# Minibinder design against a bacterial XRE family transcriptional regulator

The target is a bacterial XRE family transcriptional regulator, or possibly one domain of it.

Target sequence: MAMTKAILEKWLVAQKRHRLSDRQVQMARELGLNPDKLGKIDNHRQEVWKTPLPQFIEDIYFKRFKREEPETVKPLKQIMAEMEVKKKQQKAKKEERRKQRALSSGSEE

Starting binder sequence: SEEEDRKEFEKLFKKYAKRAEKASLKDLDKILDEFMKATYDLDVDKYDYYGFIDFIADLREEKQ

Computed backbone of the complex, before any changes:
Amino acid sequence: MAMTKAILEKWLVAQKRHRLSDRQVQMARELGLNPDKLGKIDNHRQEVWKTPLPQFIEDIYFKRFKREEPETVKPLKQIMAEMEVKKKQQKAKKEERRKQRALSSGSEE
Amino acid sequence: SEEEDRKEFEKLFKKYAKRAEKASLKDLDKILDEFMKATYDLDVDKYDYYGFIDFIADLREEKQ
Repeated sequence: MAMTKAILEKWLVAQKRHRLSDRQVQMARELGLNPDKLGKIDNHRQEVWKTPLPQFIEDIYFKRFKREEPETVKPLKQIMAEMEVKKKQQKAKKEERRKQRALSSGSEE
Repeated sequence: SEEEDRKEFEKLFKKYAKRAEKASLKDLDKILDEFMKATYDLDVDKYDYYGFIDFIADLREEKQ
């Protein structure tokens, strides 16, 4: 799933609603789970034999990737802040190149 | 609806399971990723996902 601000905001809501740790959110995102569909998965109270959502995420993460821990764990707010910094840096680089190009053209006139 | 989503999940399970049975070991991760994407918007529970993930894991053992 491509990382967009809208998708990350949905994960923030899901993290709070389902009381997931940053580690568990990282796992669920790597698994490709839909943050809007976790309510159906977290239905263990009606079916006591079903695994609670946090444990389910960890179980299938291990079965899928054969490791107990993600390589990196970043809180969602940190990911969003890094996206904003990167966007500002790209805008600054474009503006600097535009200024240099304009100065060169103006000098030739 | 939930009933329509369950029928669609079962259809996708069968489709991707048949593909996985014929696939080489190296293609199983791709097939699983495509299955997760195809079922992304379906309103299904966790045992539906356990079933497919366990199926793929069993195939990995068989194809080694």

All structures and effects on binding described here are computed predictions, not measurements.

Round 1. Y49R, in the binder's third helix, is predicted to impair binding. Tyr49 only grazes the target's Ile41 and Phe56, yet with arginine the binder can no longer be placed reliably. A positive charge may be poorly tolerated beside these nonpolar residues, or the ring may support the binder's own fold.

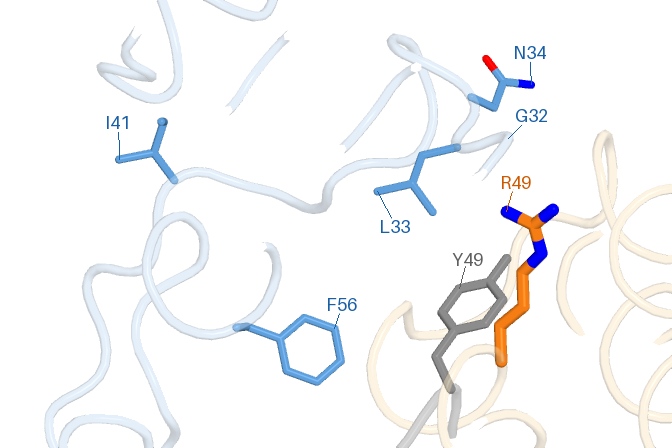
Y49R near target Leu33, Ile41 and Phe56, with the old side chain in gray, the new one in orange and target residues in blue. Dashes in these pictures mark polar contacts in a single prediction; the text goes by what most predictions agree on, which may be fewer bonds.

Round 2. M36W/Y40W/Y50E is predicted to impair binding severely. In the binder's second helix, Met36 brushes target Leu31 and Leu33, while Tyr40 rests against Met1, Leu33 and Asn34 and forms a backbone hydrogen bond with Asn34. In the third helix, Tyr50 covers target Phe56, Asp59 and Ile60 and hydrogen-bonds to Asp59. The variant has no dependable binding mode. The tryptophans could crowd the interface and the glutamate could repel Asp59, but their effects cannot be separated.

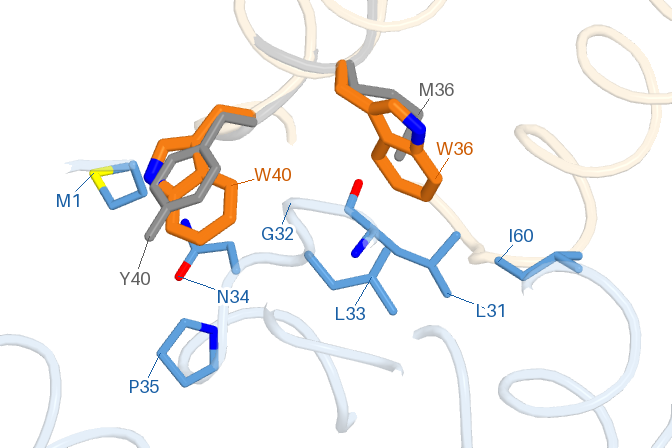
M36W and Y40W near target Met1, Leu31, Leu33 and Asn34, with the variant laid onto the earlier design's pose.

Round 3. Y47L, in the third helix, brings a large predicted loss of binding. Binder Tyr47 lies against target Trp49 and Lys50, and with leucine the complex becomes uncertain. A flat ring can lie along an indole or a lysine's carbon chain, and a shorter, branched side chain probably cannot cover the same surface.

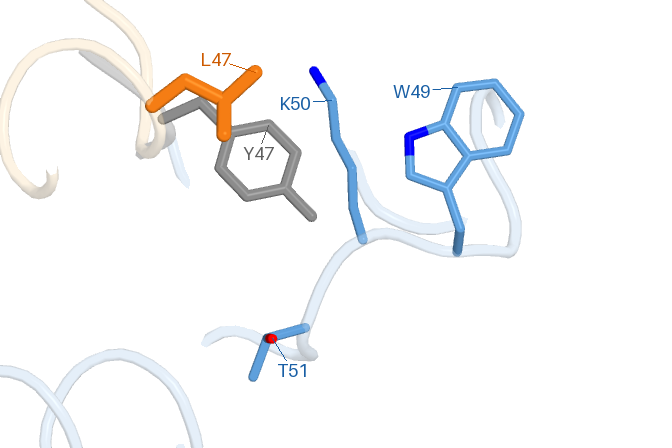
Y47L beside target Trp49, Lys50 and Thr51.

Round 4. With D29Y, in the second helix, predicted binding falls sharply. Binder Asp29 forms a salt bridge with target Arg64, which neutral tyrosine cannot supply, and no convincing arrangement of the two proteins emerges. Both the lost charge and the added bulk could be responsible.

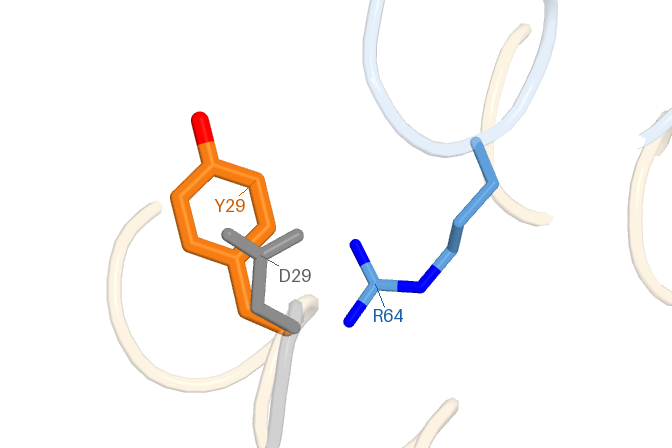
D29Y beside target Arg64, with the variant laid onto the earlier design's pose.

Round 5. Y47W leaves predicted binding about the same. Like the tyrosine, binder Trp47 lies against target Trp49, but it trades the Lys50 contact for one with Arg45 and adds a hydrogen bond to Glu47. Set beside the leucine result, this suggests that the position needs an aromatic face, with some freedom in its size. The running best keeps Tyr47.

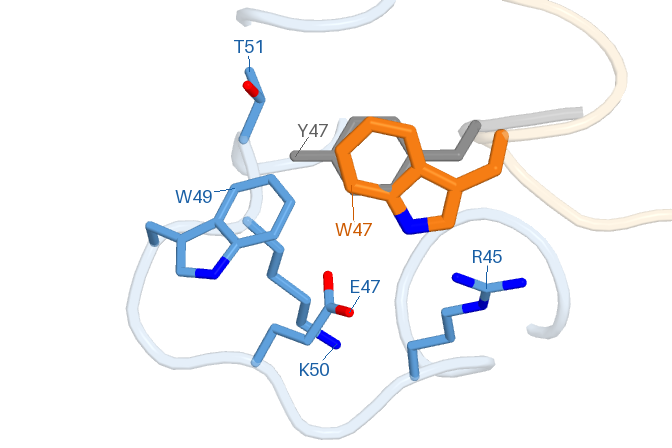
Y47W among target Arg45, Glu47, Trp49 and Lys50.

Round 6. D43H, in the loop between the binder's second and third helices, is predicted to impair binding. Asp43 sits against target Lys40, whereas the histidine variant has no well-defined position on the target. Although the aspartate makes no salt bridge, its charge may suit this lysine-bearing stretch, or it may help shape the binder's loop.

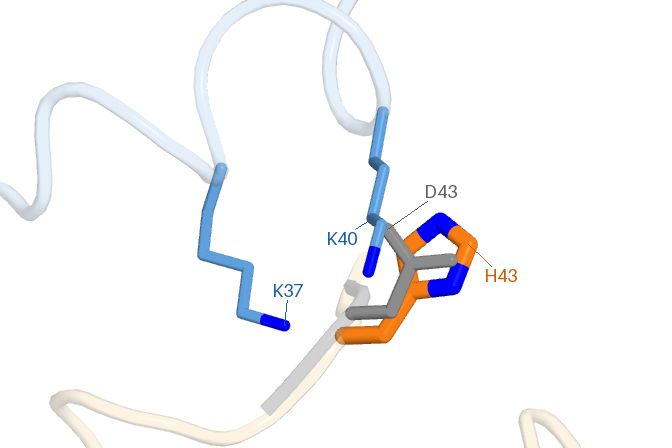
D43H near target Lys37 and Lys40.

Round 7. L42K, in the same loop, is predicted to weaken binding greatly. Binder Leu42 has only a glancing contact with target Lys37, and the lysine variant cannot be docked with any certainty. So slight a contact does not explain the loss. Repulsion from Lys37 and disruption of the binder's own packing are both possible.

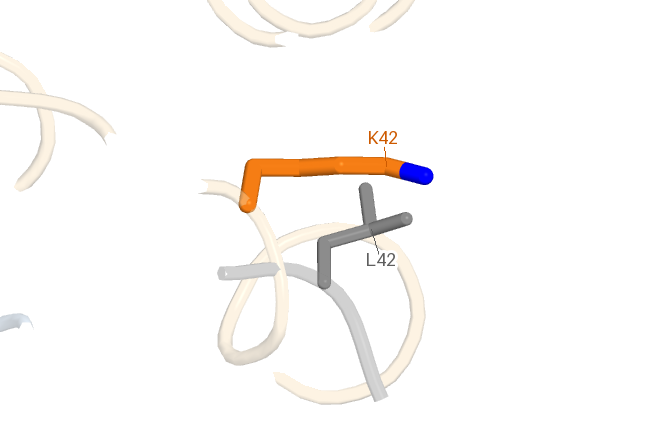
L42K in the binder's loop, with no target residue close enough to be drawn.

Round 8. For Y40T, in the second helix, the prediction is much weaker binding. Threonine is too short to replace the binder tyrosine's coverage of target Met1, Leu33 and Asn34, and the placement becomes unreliable. The backbone could in principle still bond to Asn34, so the side chain appears to matter, perhaps by holding that backbone in position.

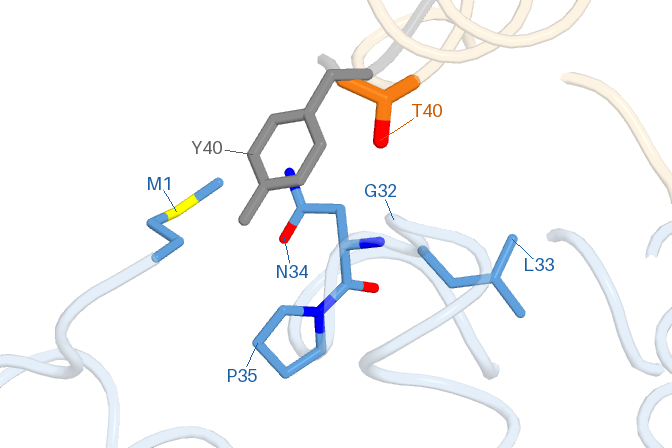
Y40T near target Met1, Leu33 and Asn34.

Round 9. E2M/Y40H/D45L is predicted to impair binding heavily. It removes two salt bridges, one from Glu2 in the binder's first helix to target Lys40 and one from Asp45 in the binder's loop to target Lys50. It also puts a smaller, more polar ring in place of Tyr40, next to target Leu33 and Asn34. No trustworthy complex results, and any of the three substitutions could contribute.

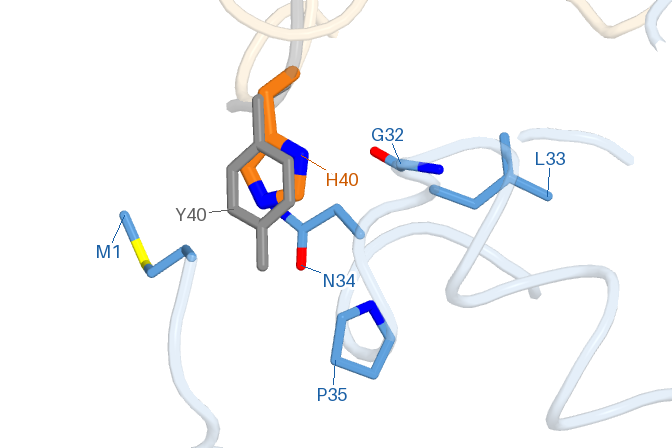
Y40H near target Met1, Leu33 and Asn34.

Round 10. L32K, in the second helix, causes a steep drop in predicted binding. Binder Leu32 leans against target Arg64, and with lysine the binding mode is left unresolved. The likely reason is that a positive charge now sits next to the arginine, where an uncharged side chain could pack comfortably.

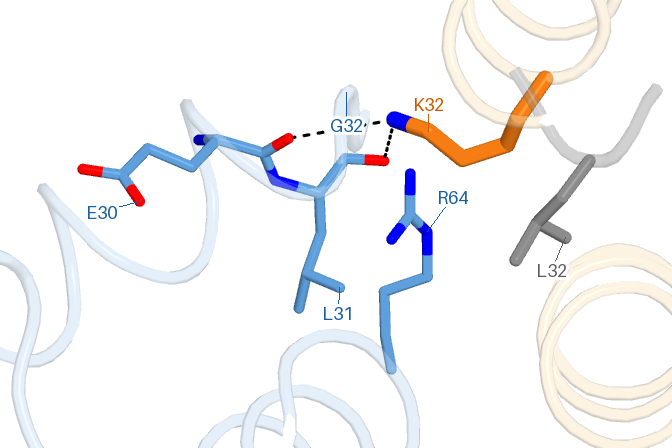
L32K near target Leu31 and Arg64.

Round 11. D29W is predicted to impair binding by a wide margin. Like tyrosine at this binder position, tryptophan gives up the salt bridge to target Arg64 and leaves the complex poorly defined. Aromatic rings can stack against arginine, but these two results suggest that position 29 is better served by a small, acidic side chain.

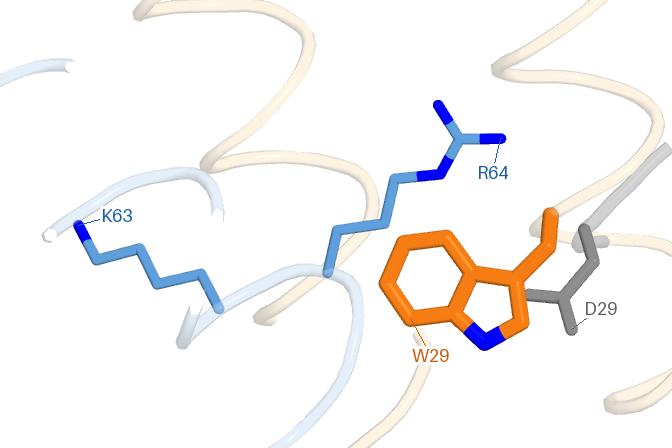
D29W near target Lys63 and Arg64.

Round 12. Y50H, in the third helix, lowers predicted binding. Binder Tyr50 spans target Phe56 and Ile60 and reaches Asp59 with a hydrogen bond, while the histidine variant settles into no clear position. Histidine may be too short to lay enough nonpolar surface across this part of the target's helix.

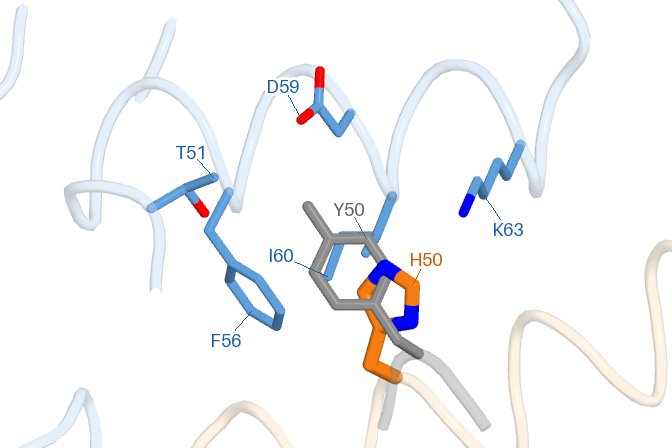
Y50H facing target Phe56, Asp59 and Ile60.

Round 13. L32Y is predicted to improve binding. Binder Tyr32 keeps the leucine's contact with target Arg64, and also reaches Leu31, touching it and hydrogen-bonding to its backbone. Elsewhere, binder Lys46 gains contact with target Leu53, and binder Tyr47 with target Phe56. Three polar links disappear: binder Asp33 to target Arg64, binder Asp41 to target Asn34, and binder Lys46 to the backbone of target Thr51. An uncharged ring that carries a hydrogen-bond donor seems to suit this site well enough to outweigh them. This design becomes the running best.

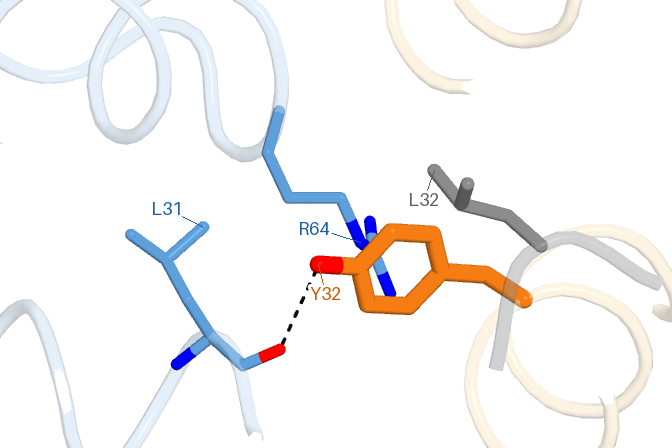
L32Y beside target Leu31 and Arg64.

Round 14. Y32W makes no appreciable difference to predicted binding. Binder Trp32 retains the backbone hydrogen bond to target Leu31 and the contact with Arg64, but no longer packs against Leu31. The links from binder Asp33 and Asp41 return, and Asp29 now nestles against target Arg64. Meanwhile binder Lys46, Tyr47 and Asp54 lose their contacts with target Leu53, Phe56 and Lys63, respectively. These shifts appear to cancel, and either donor-bearing ring seems acceptable. Tyr32 stays.

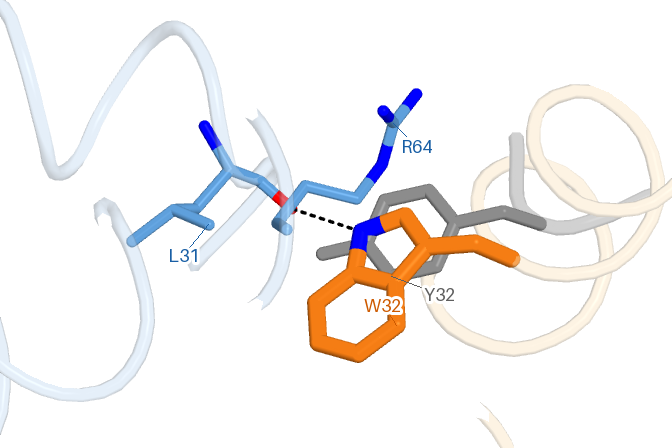
Y32W beside target Leu31 and Arg64.

Round 15. K30R/I31V/Y50K strengthens predicted binding. Binder positions 30 and 31, in the second helix, have no lasting contact with the target before or after. At position 50, tyrosine touches target Phe56 and Ile60 in the running best, and lysine keeps only Phe56, so the contacts do not explain the gain. Lysine's long carbon chain may offer reach that histidine lacks, and its charge should suit nearby target Asp59 better than glutamate's, though no salt bridge appears. The other two substitutions could act through the binder's fold. None can be credited alone, and all three are carried forward.

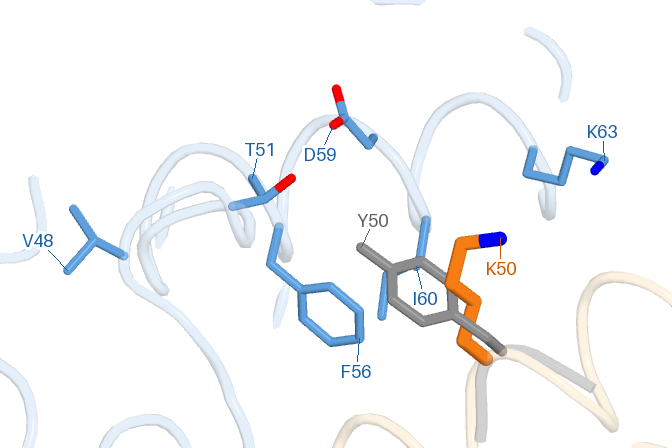
Y50K facing target Phe56, Asp59 and Ile60.

Round 16. I53V, in the third helix, is predicted to improve binding. Binder Ile53 touches target Ile60, Lys63 and Arg64, while valine, one carbon smaller, keeps only the last two. The shorter contact list does not account for the improvement, although less bulk might let the two helices settle together more easily. Val53 joins the running best.

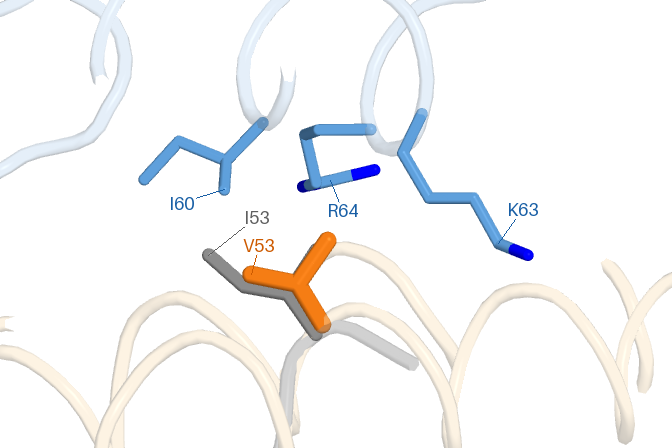
I53V against target Ile60, Lys63 and Arg64.

Round 17. With K46V, near the start of the third helix, predicted binding improves. Binder Lys46 lies against target Leu53 and Phe56, whereas valine sits against Leu33 and Leu38. Binder Tyr47 gains a hydrogen bond to the backbone of target Leu53, and binder Val53 makes contact with Ile60. Binder Glu2 and Asp43 both lose touch with target Lys40, which costs the Glu2 salt bridge. A compact, nonpolar side chain probably fits this leucine-rich patch better than a long, charged one. The substitution is kept.

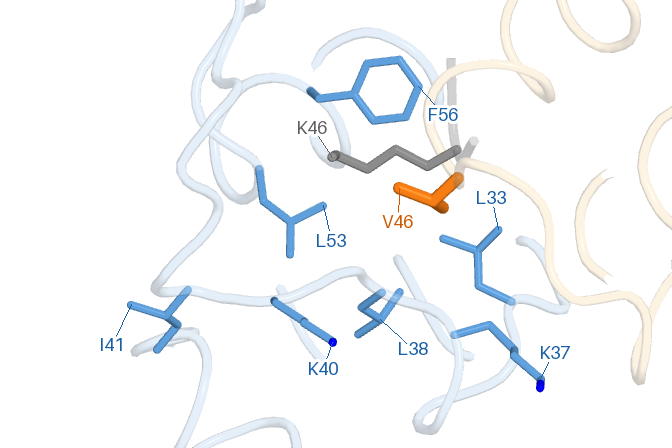
K46V among target Leu33, Leu38, Leu53 and Phe56.

The best design overall carries K30R/I31V/L32Y/K46V/Y50K/I53V. It is predicted to bind far better than the starting design, and its interface is modelled with confidence.

Final binder sequence: SEEEDRKEFEKLFKKYAKRAEKASLKDLDRVYDEFMKATYDLDVDVYDYKGFVDFIADLREEKQ

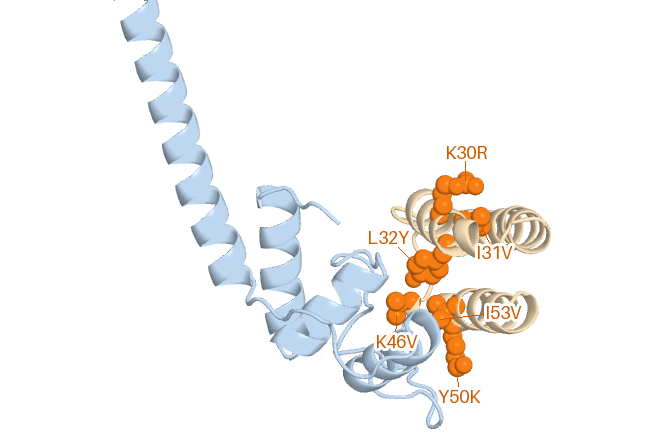
The whole final complex, with the target in pale blue, the binder in pale orange and the side chains that differ from the start as orange spheres.

The predictions favor a binder that covers the target's nonpolar patch of Leu31, Leu33, Leu38, Phe56 and Ile60 with a mix of compact and aromatic side chains. Valine suits binder position 46, against Leu33 and Leu38, and position 53, against Ile60, Lys63 and Arg64. Position 32 favors a ring that can hydrogen-bond to the backbone of target Leu31, and position 47 also favors a ring, with tyrosine and tryptophan performing about equally at each. In the final design, Tyr47 touches target Lys50 and Phe56 and bonds to the backbones of Thr51 and Leu53. Binder Tyr40 is worth keeping against target Asn34. At position 50, lysine lies across target Phe56 and Ile60 in the final design, though its own contribution is not isolated.

Around this patch, the modelled interface pairs binder acids with target bases: Asp29 with Arg64, Asp45 with Lys50 and Asp58 with Lys63. Only Asp29 is tested on its own. Binder Asp54 and Ala57 also rest against Lys63, and binder Arg60 remains close to the like-charged target Arg64, with untested consequences.

The predictions argue against bulky aromatics at binder position 29, lysine at 32 or 42, threonine at 40, histidine at 43 or 50, leucine at 47 and arginine at 49. They also favor leaving Leu42 and Tyr49 in place, since both appear to matter despite making little contact with the target.